# Side-chain swaps in a nanobody against the KH-like domain of Der

The starting design was a 124-residue nanobody (VHH) that sat against the KH-like domain of the GTPase Der from Solidesulfovibrio magneticus, using its CDR2 and CDR3 loops. All structures and binding outcomes here came from computation, not measurement. Residues are numbered sequentially along each chain, without an antibody numbering scheme.

Target sequence: IRIGTGELNRAMRASLDKHQPPLVNGRRAKFYYLTQAADAPPTFVFFVSDTERVRDSYIKYLENSLRKLFGIATAPVKVVCRASH

Starting nanobody: QVQLVESVGGLVQPGDSLRLSCAASGPTFSIKIMAWFRQVPGKEREFVSHIYSDGDTYYADSVEGRFTISRDSAKRTVYLQMNTLAPEDTAAYYCAALTSEILGVIDPDDVDSWGQGTLVTVSS

Predicted structure:
Amino acid sequence: IRIGTGELNRAMRASLDKHQPPLVNGRRAKFYYLTQAADAPPTFVFFVSDTERVRDSYIKYLENSLRKLFGIATAPVKVVCRASH
Amino acid sequence: QVQLVESVGGLVQPGDSLRLSCAASGPTFSIKIMAWFRQVPGKEREFVSHIYSDGDTYYADSVEGRFTISRDSAKRTVYLQMNTLAPEDTAAYYCAALTSEILGVIDPDDVDSWGQGTLVTVSS
């Protein structure tokens, strides 16, 4: 499956609004945008303010959101966060 | 530098409606999000609503269903239609612009440009 950057970002806005990143050391990671970097397996890269504030449980939430929104039931999905300065 | 100018606010009665506008000038093509915040004296600025450049909108729980953010992209103007106003809506309203997208709710620290603010008073 291949999903365009515009469609990805529109769909994921609601997921981050519904369940914001948790506070880590008094601040939340800010999520700027995402892209699909690969399609076998589908790999999604989120650009964030600080990767240290992104917990594994939140990455799982993002993965589950992507699966739900785009119908990826059981295939492997990779979610990677990268700092954007 | 993006410049933001809000319309004149006003004094209204409970239940009334009021529409604010905010005109952007300067390098407006760089704007990714326009937003409204409000501030009651003695409190921090609080998020009211924002709109992405593609038209998606988000609202604070306290105003959802009563307030509507919209824009006129030809004139680089954002609007806030405020319906069913109550005394607790009394505040200085600030227009805000961000030159980076942020997924989800934005904080005052994320804002790149602020308007000067305009007072809305809902009589009690």
């Amino acid at each position: 499956i291949r999903i365009g950057t515009g469609e990805l970002n529109r769909a994921m806005r609601a997921s981050l609004d519904k369940h914001q990143p948790p506070l880590v050391n008094g601040r939340r990671a800010k999520f700027y945008y995402l892209t699909q970097a690969a399609d076998a397996p589908p790999t999604f890269v989120f650009f964030v303010s600080d990767t240290e504030r992104v917990r594994d449980s939140y990455i799982k939430y993002l993965e589950n959101s992507l699966r739900k929104l785009f119908g990826i039931a059981t295939a492997p999905v990779k979610v990677v966060c990268r700092a954007s300065h | 530098q993006v410049q933001l100018v809000e319309s004149v606010g006003g004094l209204v009665q409970p239940g009334d409606s009021l529409r604010l506008s905010c005109a952007a000038s300067g390098p407006t093509f760089s704007i990714k999000i326009m937003a409204w915040f409000r501030q009651v004296p003695g409190k921090e600025r609080e998020f009211v609503s924002h709109i992405y450049s593609d038209g998606d909108t988000y609202y604070a729980d306290s105003v959802e269903g009563r307030f509507t953010i919209s824009r006129d992209s030809a004139k680089r103007t954002v609007y806030l239609q405020m319906n069913t106003l109550a005394p607790e809506d009394t505040a200085a309203y600030y227009c805000a612009a961000l030159t980076s997208e942020i997924l989800g709710v934005i904080d005052p620290d994320d804002v790149d440009s602020w308007g000067q603010g305009t007072l809305v008073t809902v009589s009690s």

CDR2 faced a target helix. Its Asp54 and Asp56 formed salt bridges with the target's Arg10 and Arg13, while its Tyr52 and Tyr58 lay against Arg13. CDR3 reached from that helix to a neighbouring loop and strand, with binder Leu103 nestled between them and binder Asp107 and Asp110 paired with target Lys30. Each trial was built on the current lead, initially this design, and compared with it.

## The acidic residues of CDR3

Glu101Phe gave far lower predicted affinity than the starting design. The binder's glutamate had formed a salt bridge with target Arg13, and with phenylalanine the complex could not be modelled reliably. Losing the charge or adding a bulky ring beside the helix could each have been responsible.

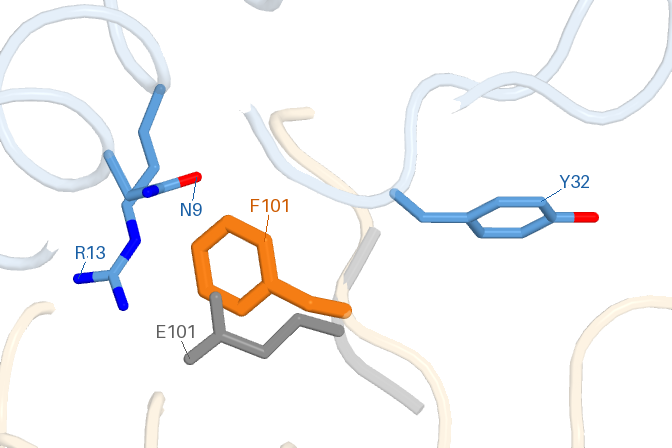
Glu101Phe laid onto the earlier design's pose near target Asn9, Arg13 and Tyr32, with the old side chain gray, the new one orange and target residues blue. These views use one predicted model apiece and draw its polar contacts as dashes; the text goes by what most predictions agree on, which may be fewer bonds.

Swapping in Asp107Ala was predicted to leave the nanobody a much weaker binder. The aspartate had paired with Lys30 in the target loop, and the variant had no dependable pose. Binder Asp110 was still present, which suggested that it could not hold this end of the interface alone.

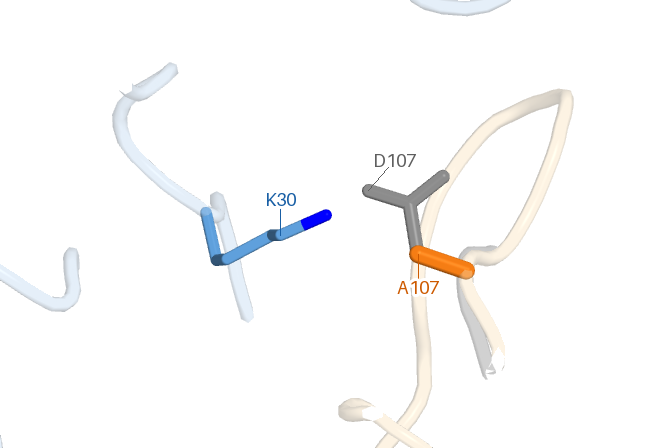
Asp107Ala laid onto the earlier design's pose beside target Lys30.

## The CDR3 tip and the aromatics of CDR2

Tyr58Phe+Gly104Ser made the nanobody more potent at binding in the prediction, and the pair became the current lead. Binder Phe58 rested on target Arg13 and Asp17, as the tyrosine had. Binder Gly104 had only grazed the helix, whereas serine lay against target Pro21 and Phe31 and hydrogen-bonded to the Phe31 backbone through both its own backbone and its hydroxyl.

Next door, binder Leu103 gained contact with target Asn9 and a backbone hydrogen bond to Tyr32, although binder Ile102 lost its packing on Tyr32. The new bonds offered a plausible explanation, but this trial alone could not divide the credit between the swaps.

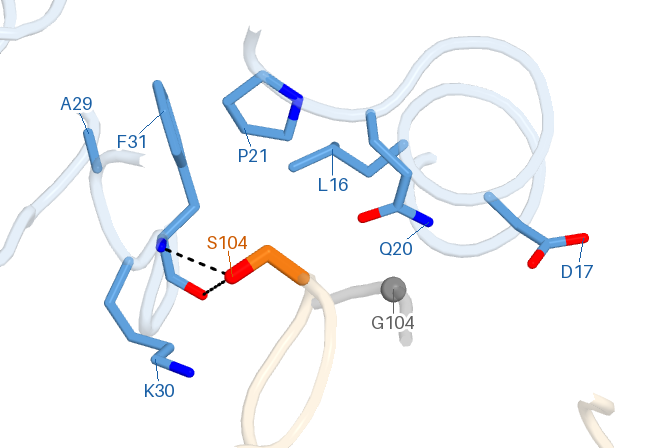
Gly104Ser among target Leu16, Asp17, Gln20, Pro21, Ala29, Lys30 and Phe31.

With Leu103Pro, computed affinity fell far below the current lead's. The leucine had packed among target Asn9, Arg13, Leu16, Phe31, Tyr32 and Tyr33, with backbone hydrogen bonds to Phe31 and Tyr32. No trustworthy pose emerged for proline, which lacks a backbone NH and restricts the chain's shape. It probably disrupted both the backbone pairing and the packing.

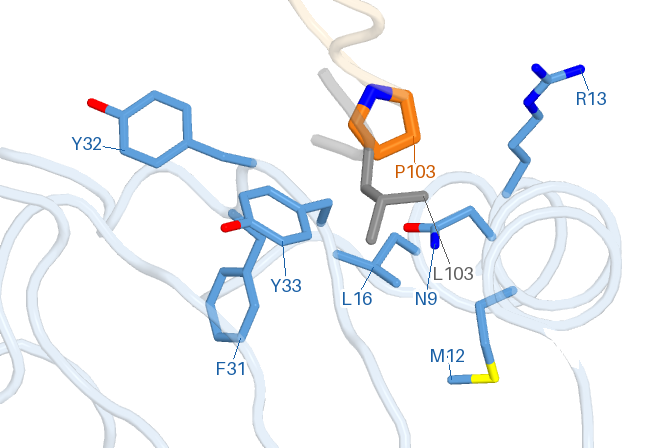
Leu103Pro laid onto the earlier design's pose among target Asn9, Met12, Arg13, Leu16, Phe31, Tyr32 and Tyr33.

Val105Asn yielded a stronger predicted binder and was carried forward. The binder's valine had touched target Gln20 and made a backbone hydrogen bond to Lys30. Asparagine kept both and added a hydrogen bond to Gln20, while binder Leu103 gained contact with target Met12. An amide likely suited the polar glutamine better than a purely hydrocarbon side chain did.

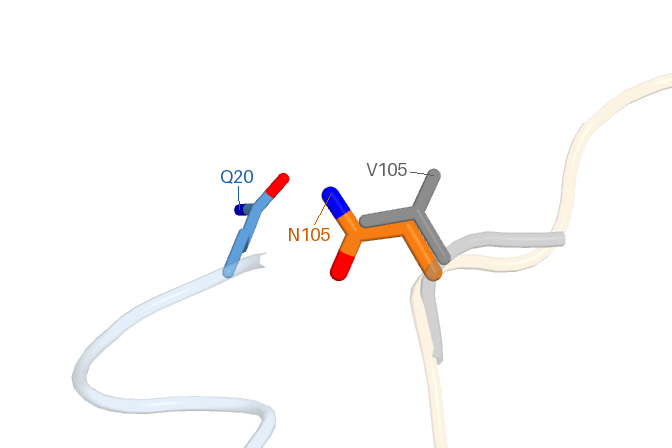
Val105Asn beside target Gln20.

Leu103Lys sharply reduced modelled binding potency. In the current lead, the leucine's surroundings included target Met12, Leu16, Phe31, Tyr33 and Phe46, and the lysine variant could not be placed with confidence. Burying a positive charge in this largely hydrophobic pocket, close to target Arg13, was presumably costly.

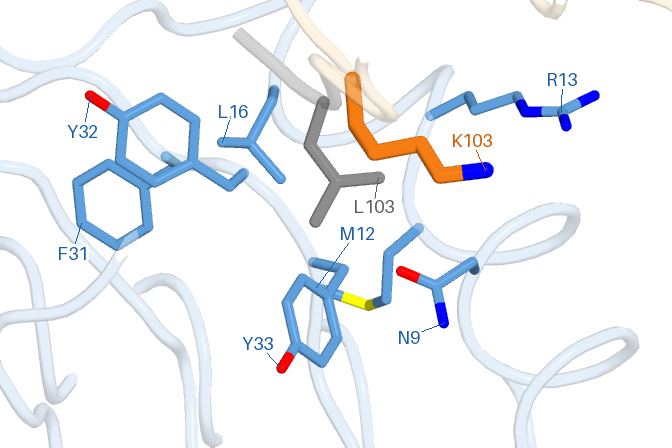
Leu103Lys laid onto the earlier design's pose among target Asn9, Met12, Arg13, Leu16, Phe31, Tyr32 and Tyr33.

Tyr52Phe had about the same predicted affinity as the current lead and was not kept. Either ring lay against target Arg13, so the binder's hydroxyl appeared dispensable. Binder Asp54 lost its packing on target Arg10, and binder Leu103 its packing on target Tyr32, with little apparent cost.

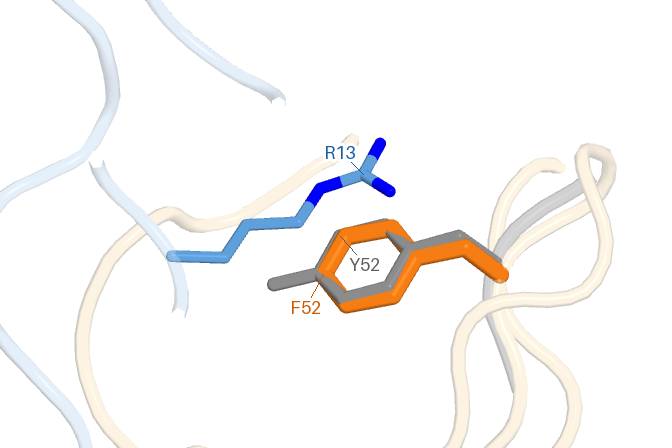
Tyr52Phe beside target Arg13.

Leu103Trp produced a far weaker binder by prediction. Where leucine had fitted between the target's helix and strand, tryptophan gave no convincing pose. The indole was hydrophobic but probably too large, so matching the pocket's chemistry did not seem sufficient.

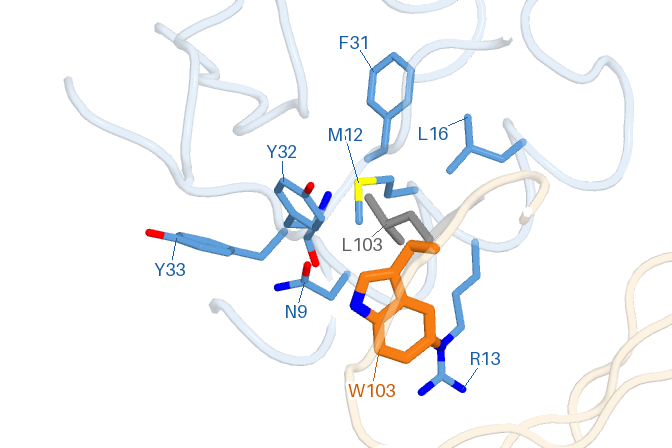
Leu103Trp among target Asn9, Met12, Arg13, Leu16, Phe31, Tyr32 and Tyr33.

## Around the target's Arg13

Glu101Ile was computed to make the nanobody much less potent at binding. The swap removed the glutamate that paired with target Arg13, and the pose again became uncertain. Since isoleucine and phenylalanine had both fared poorly, ring bulk alone was an unlikely cause. This binder position seemed to prefer an acidic, or at least polar, side chain.

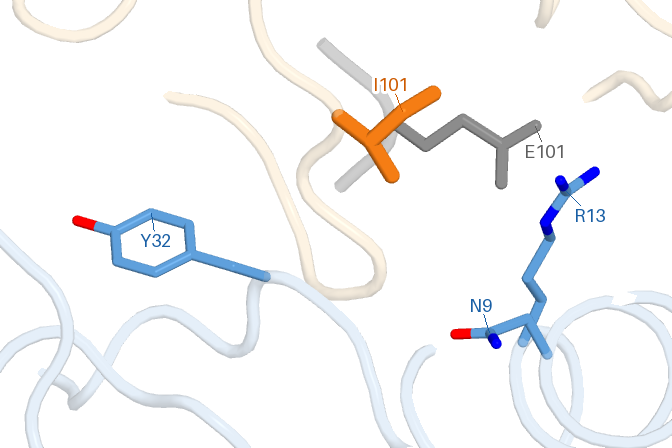
Glu101Ile near target Asn9, Arg13 and Tyr32.

Asp54Ala lowered predicted affinity by a wide margin. The binder's aspartate had packed on target Arg10 and formed a salt bridge with Arg13, while alanine made no lasting contact. Binder Ile102 also lost its contact with target Lys30. The carboxylate likely helped anchor CDR2 to this positively charged face of the helix.

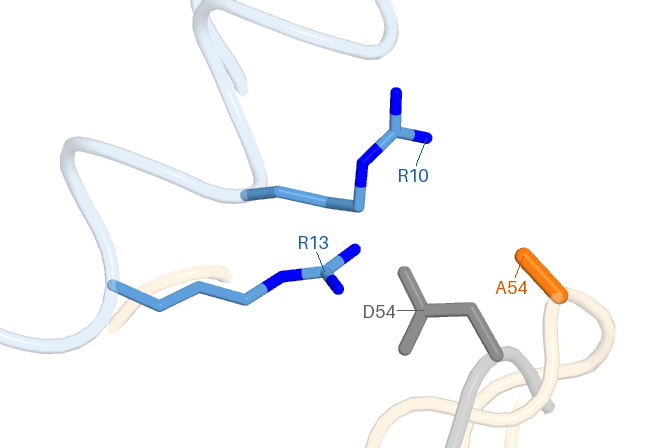
Asp54Ala beside target Arg10 and Arg13.

Swapping in Ile102Val+Leu103Phe left a much weaker binder in the modelling. Binder Ile102 had leaned on target Lys30 and Leu103 had filled the pocket, but the double variant had no reliable pose. Shortening one side chain and enlarging the other could both have mattered, and this trial did not separate them.

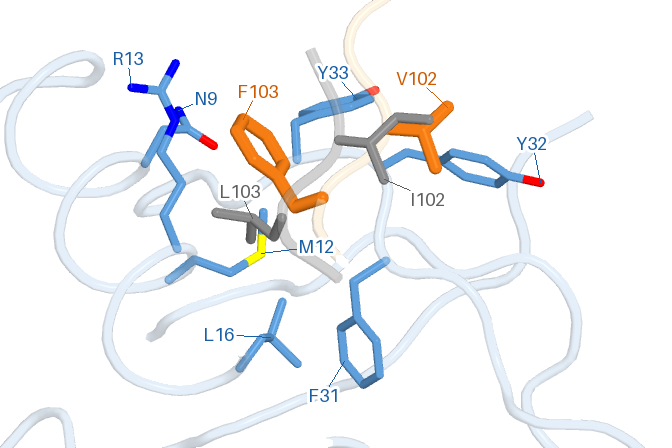
Ile102Val+Leu103Phe near target Asn9, Met12, Arg13, Leu16, Phe31, Tyr32 and Tyr33.

Tyr52Arg brought a large drop in expected binding potency. The new arginine still touched target Arg13, but put like charges close together. Binder Phe58 and Glu101 lost their contacts with Arg13, and binder Asp54 its packing on Arg10. Repulsion probably unsettled a cluster that either neutral ring had supported.

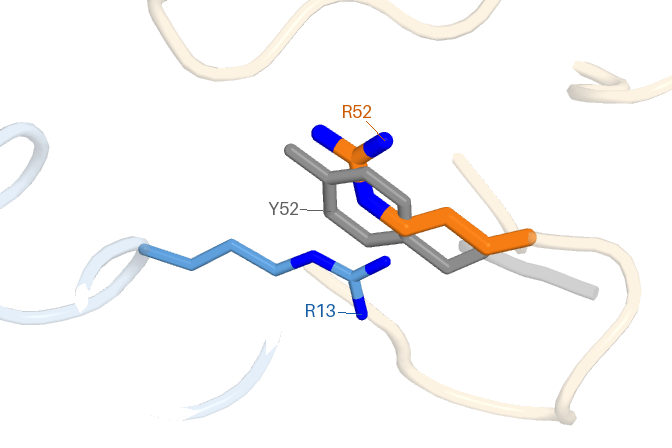
Tyr52Arg beside target Arg13.

## The pocket and its neighbouring loop

Ser104Gly, a reversion, had far lower computed affinity than the current lead. The serine's hydrogen bonds to target Phe31 and its packing on Pro21 and Phe31 disappeared, leaving glycine just brushing the helix. Binder Leu103 lost contact with target Met12 and Arg13, and binder Asp54 no longer packed on Arg10. A new salt bridge between binder Asp109 and target Arg27 did not compensate. This trial isolated the serine's value, which probably lay in pinning the CDR3 tip to the target backbone.

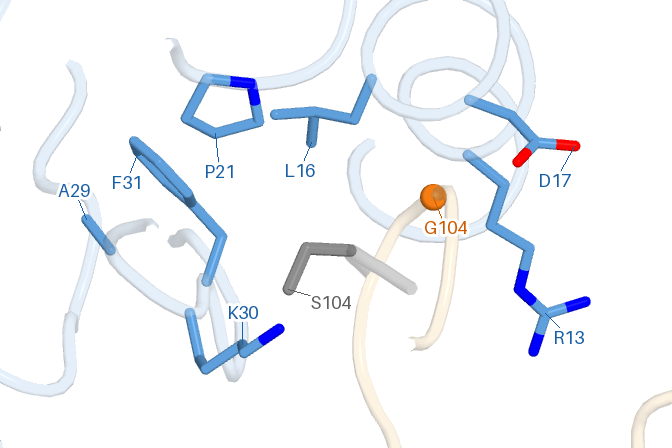
Ser104Gly among target Arg13, Leu16, Asp17, Pro21, Ala29, Lys30 and Phe31.

Leu103Phe on its own was predicted to give a much weaker binder. As with tryptophan, the leucine's well-defined fit gave way to an uncertain pose, suggesting that the pocket could not accommodate an aromatic ring. This swap was enough to account for the Ile102Val+Leu103Phe result, leaving the effect of Ile102Val unknown.

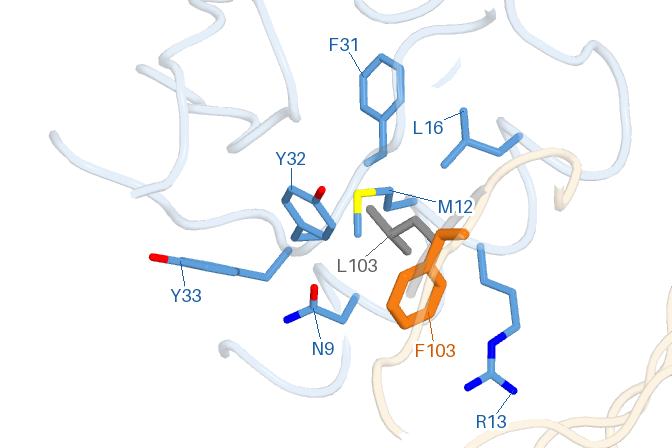
Leu103Phe among target Asn9, Met12, Arg13, Leu16, Phe31, Tyr32 and Tyr33.

Leu103Ile raised modelled binding potency and became the current lead. Isoleucine kept the packing on target Arg13, Leu16, Phe31, Tyr32 and Tyr33, along with the backbone hydrogen bonds to Phe31 and Tyr32. It no longer reached Asn9, Met12 or Phe46, so the contacts did not explain the gain. Its beta-branching may have favoured the extended backbone needed to pair with the target.

Binder Glu101 also lost its salt bridge to target Arg13. That bridge alone was therefore an incomplete explanation for the poor results with hydrophobic residues at 101.

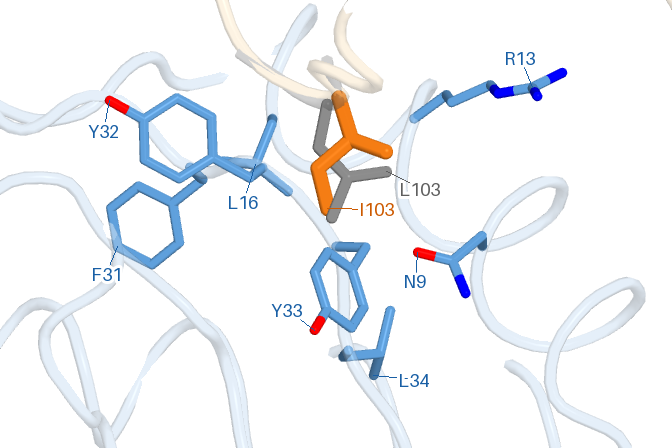
Leu103Ile among target Asn9, Arg13, Leu16, Phe31, Tyr32, Tyr33 and Leu34.

## The CDR2 ring on the helix

Phe58Tyr left predicted affinity about the same, so the current lead kept its phenylalanine. Both rings rested on target Arg13, Ala14 and Asp17, and the tyrosine's added hydrogen bond to the Ala14 backbone brought no clear benefit. Together with Ser104Gly, this pointed to the serine as the source of the gain from Tyr58Phe+Gly104Ser.

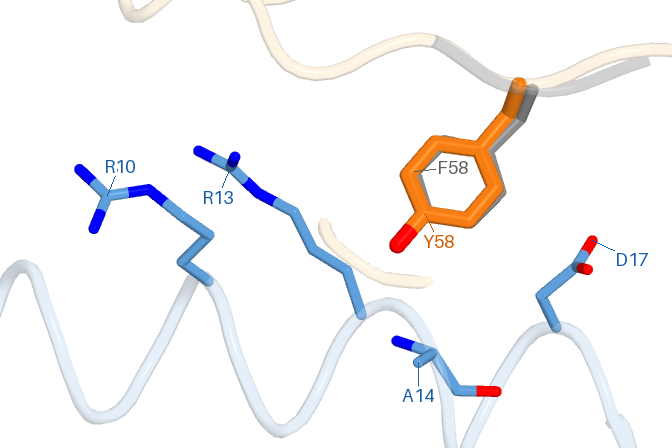
Phe58Tyr near target Arg10, Arg13, Ala14 and Asp17.

## The resulting interface

The best design overall carried Tyr58Phe+Leu103Ile+Gly104Ser+Val105Asn. It had a confidently modelled interface and was predicted to bind far better than the starting nanobody.

Final nanobody: QVQLVESVGGLVQPGDSLRLSCAASGPTFSIKIMAWFRQVPGKEREFVSHIYSDGDTFYADSVEGRFTISRDSAKRTVYLQMNTLAPEDTAAYYCAALTSEIISNIDPDDVDSWGQGTLVTVSS

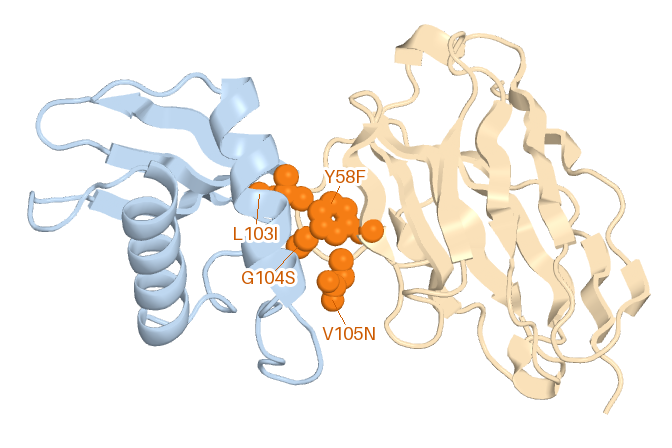
The whole final complex, with the target pale blue, the binder pale orange and the side chains that differ from the start as orange spheres.

At the centre of the interface, the predictions favoured a medium-sized aliphatic residue at binder position 103, isoleucine ahead of leucine, with its backbone paired to target Phe31 and Tyr32. Beside it they favoured Ser104 bonding to the target's Phe31 backbone and Asn105 bonding to Gln20. They also favoured acids facing the target's positive charges, notably binder Asp54 at Arg10 and Arg13 and binder Asp107 at Lys30. Binder Asp56 and Asp110 joined these pairings but were never varied. Either tyrosine or phenylalanine served at binder positions 52 and 58, against the helix.

The predictions argued against proline, lysine or aromatic rings at 103, glycine at 104, hydrophobic replacements for Glu101, alanine at 54 or 107, and a positive charge at 52 beside the target's Arg13.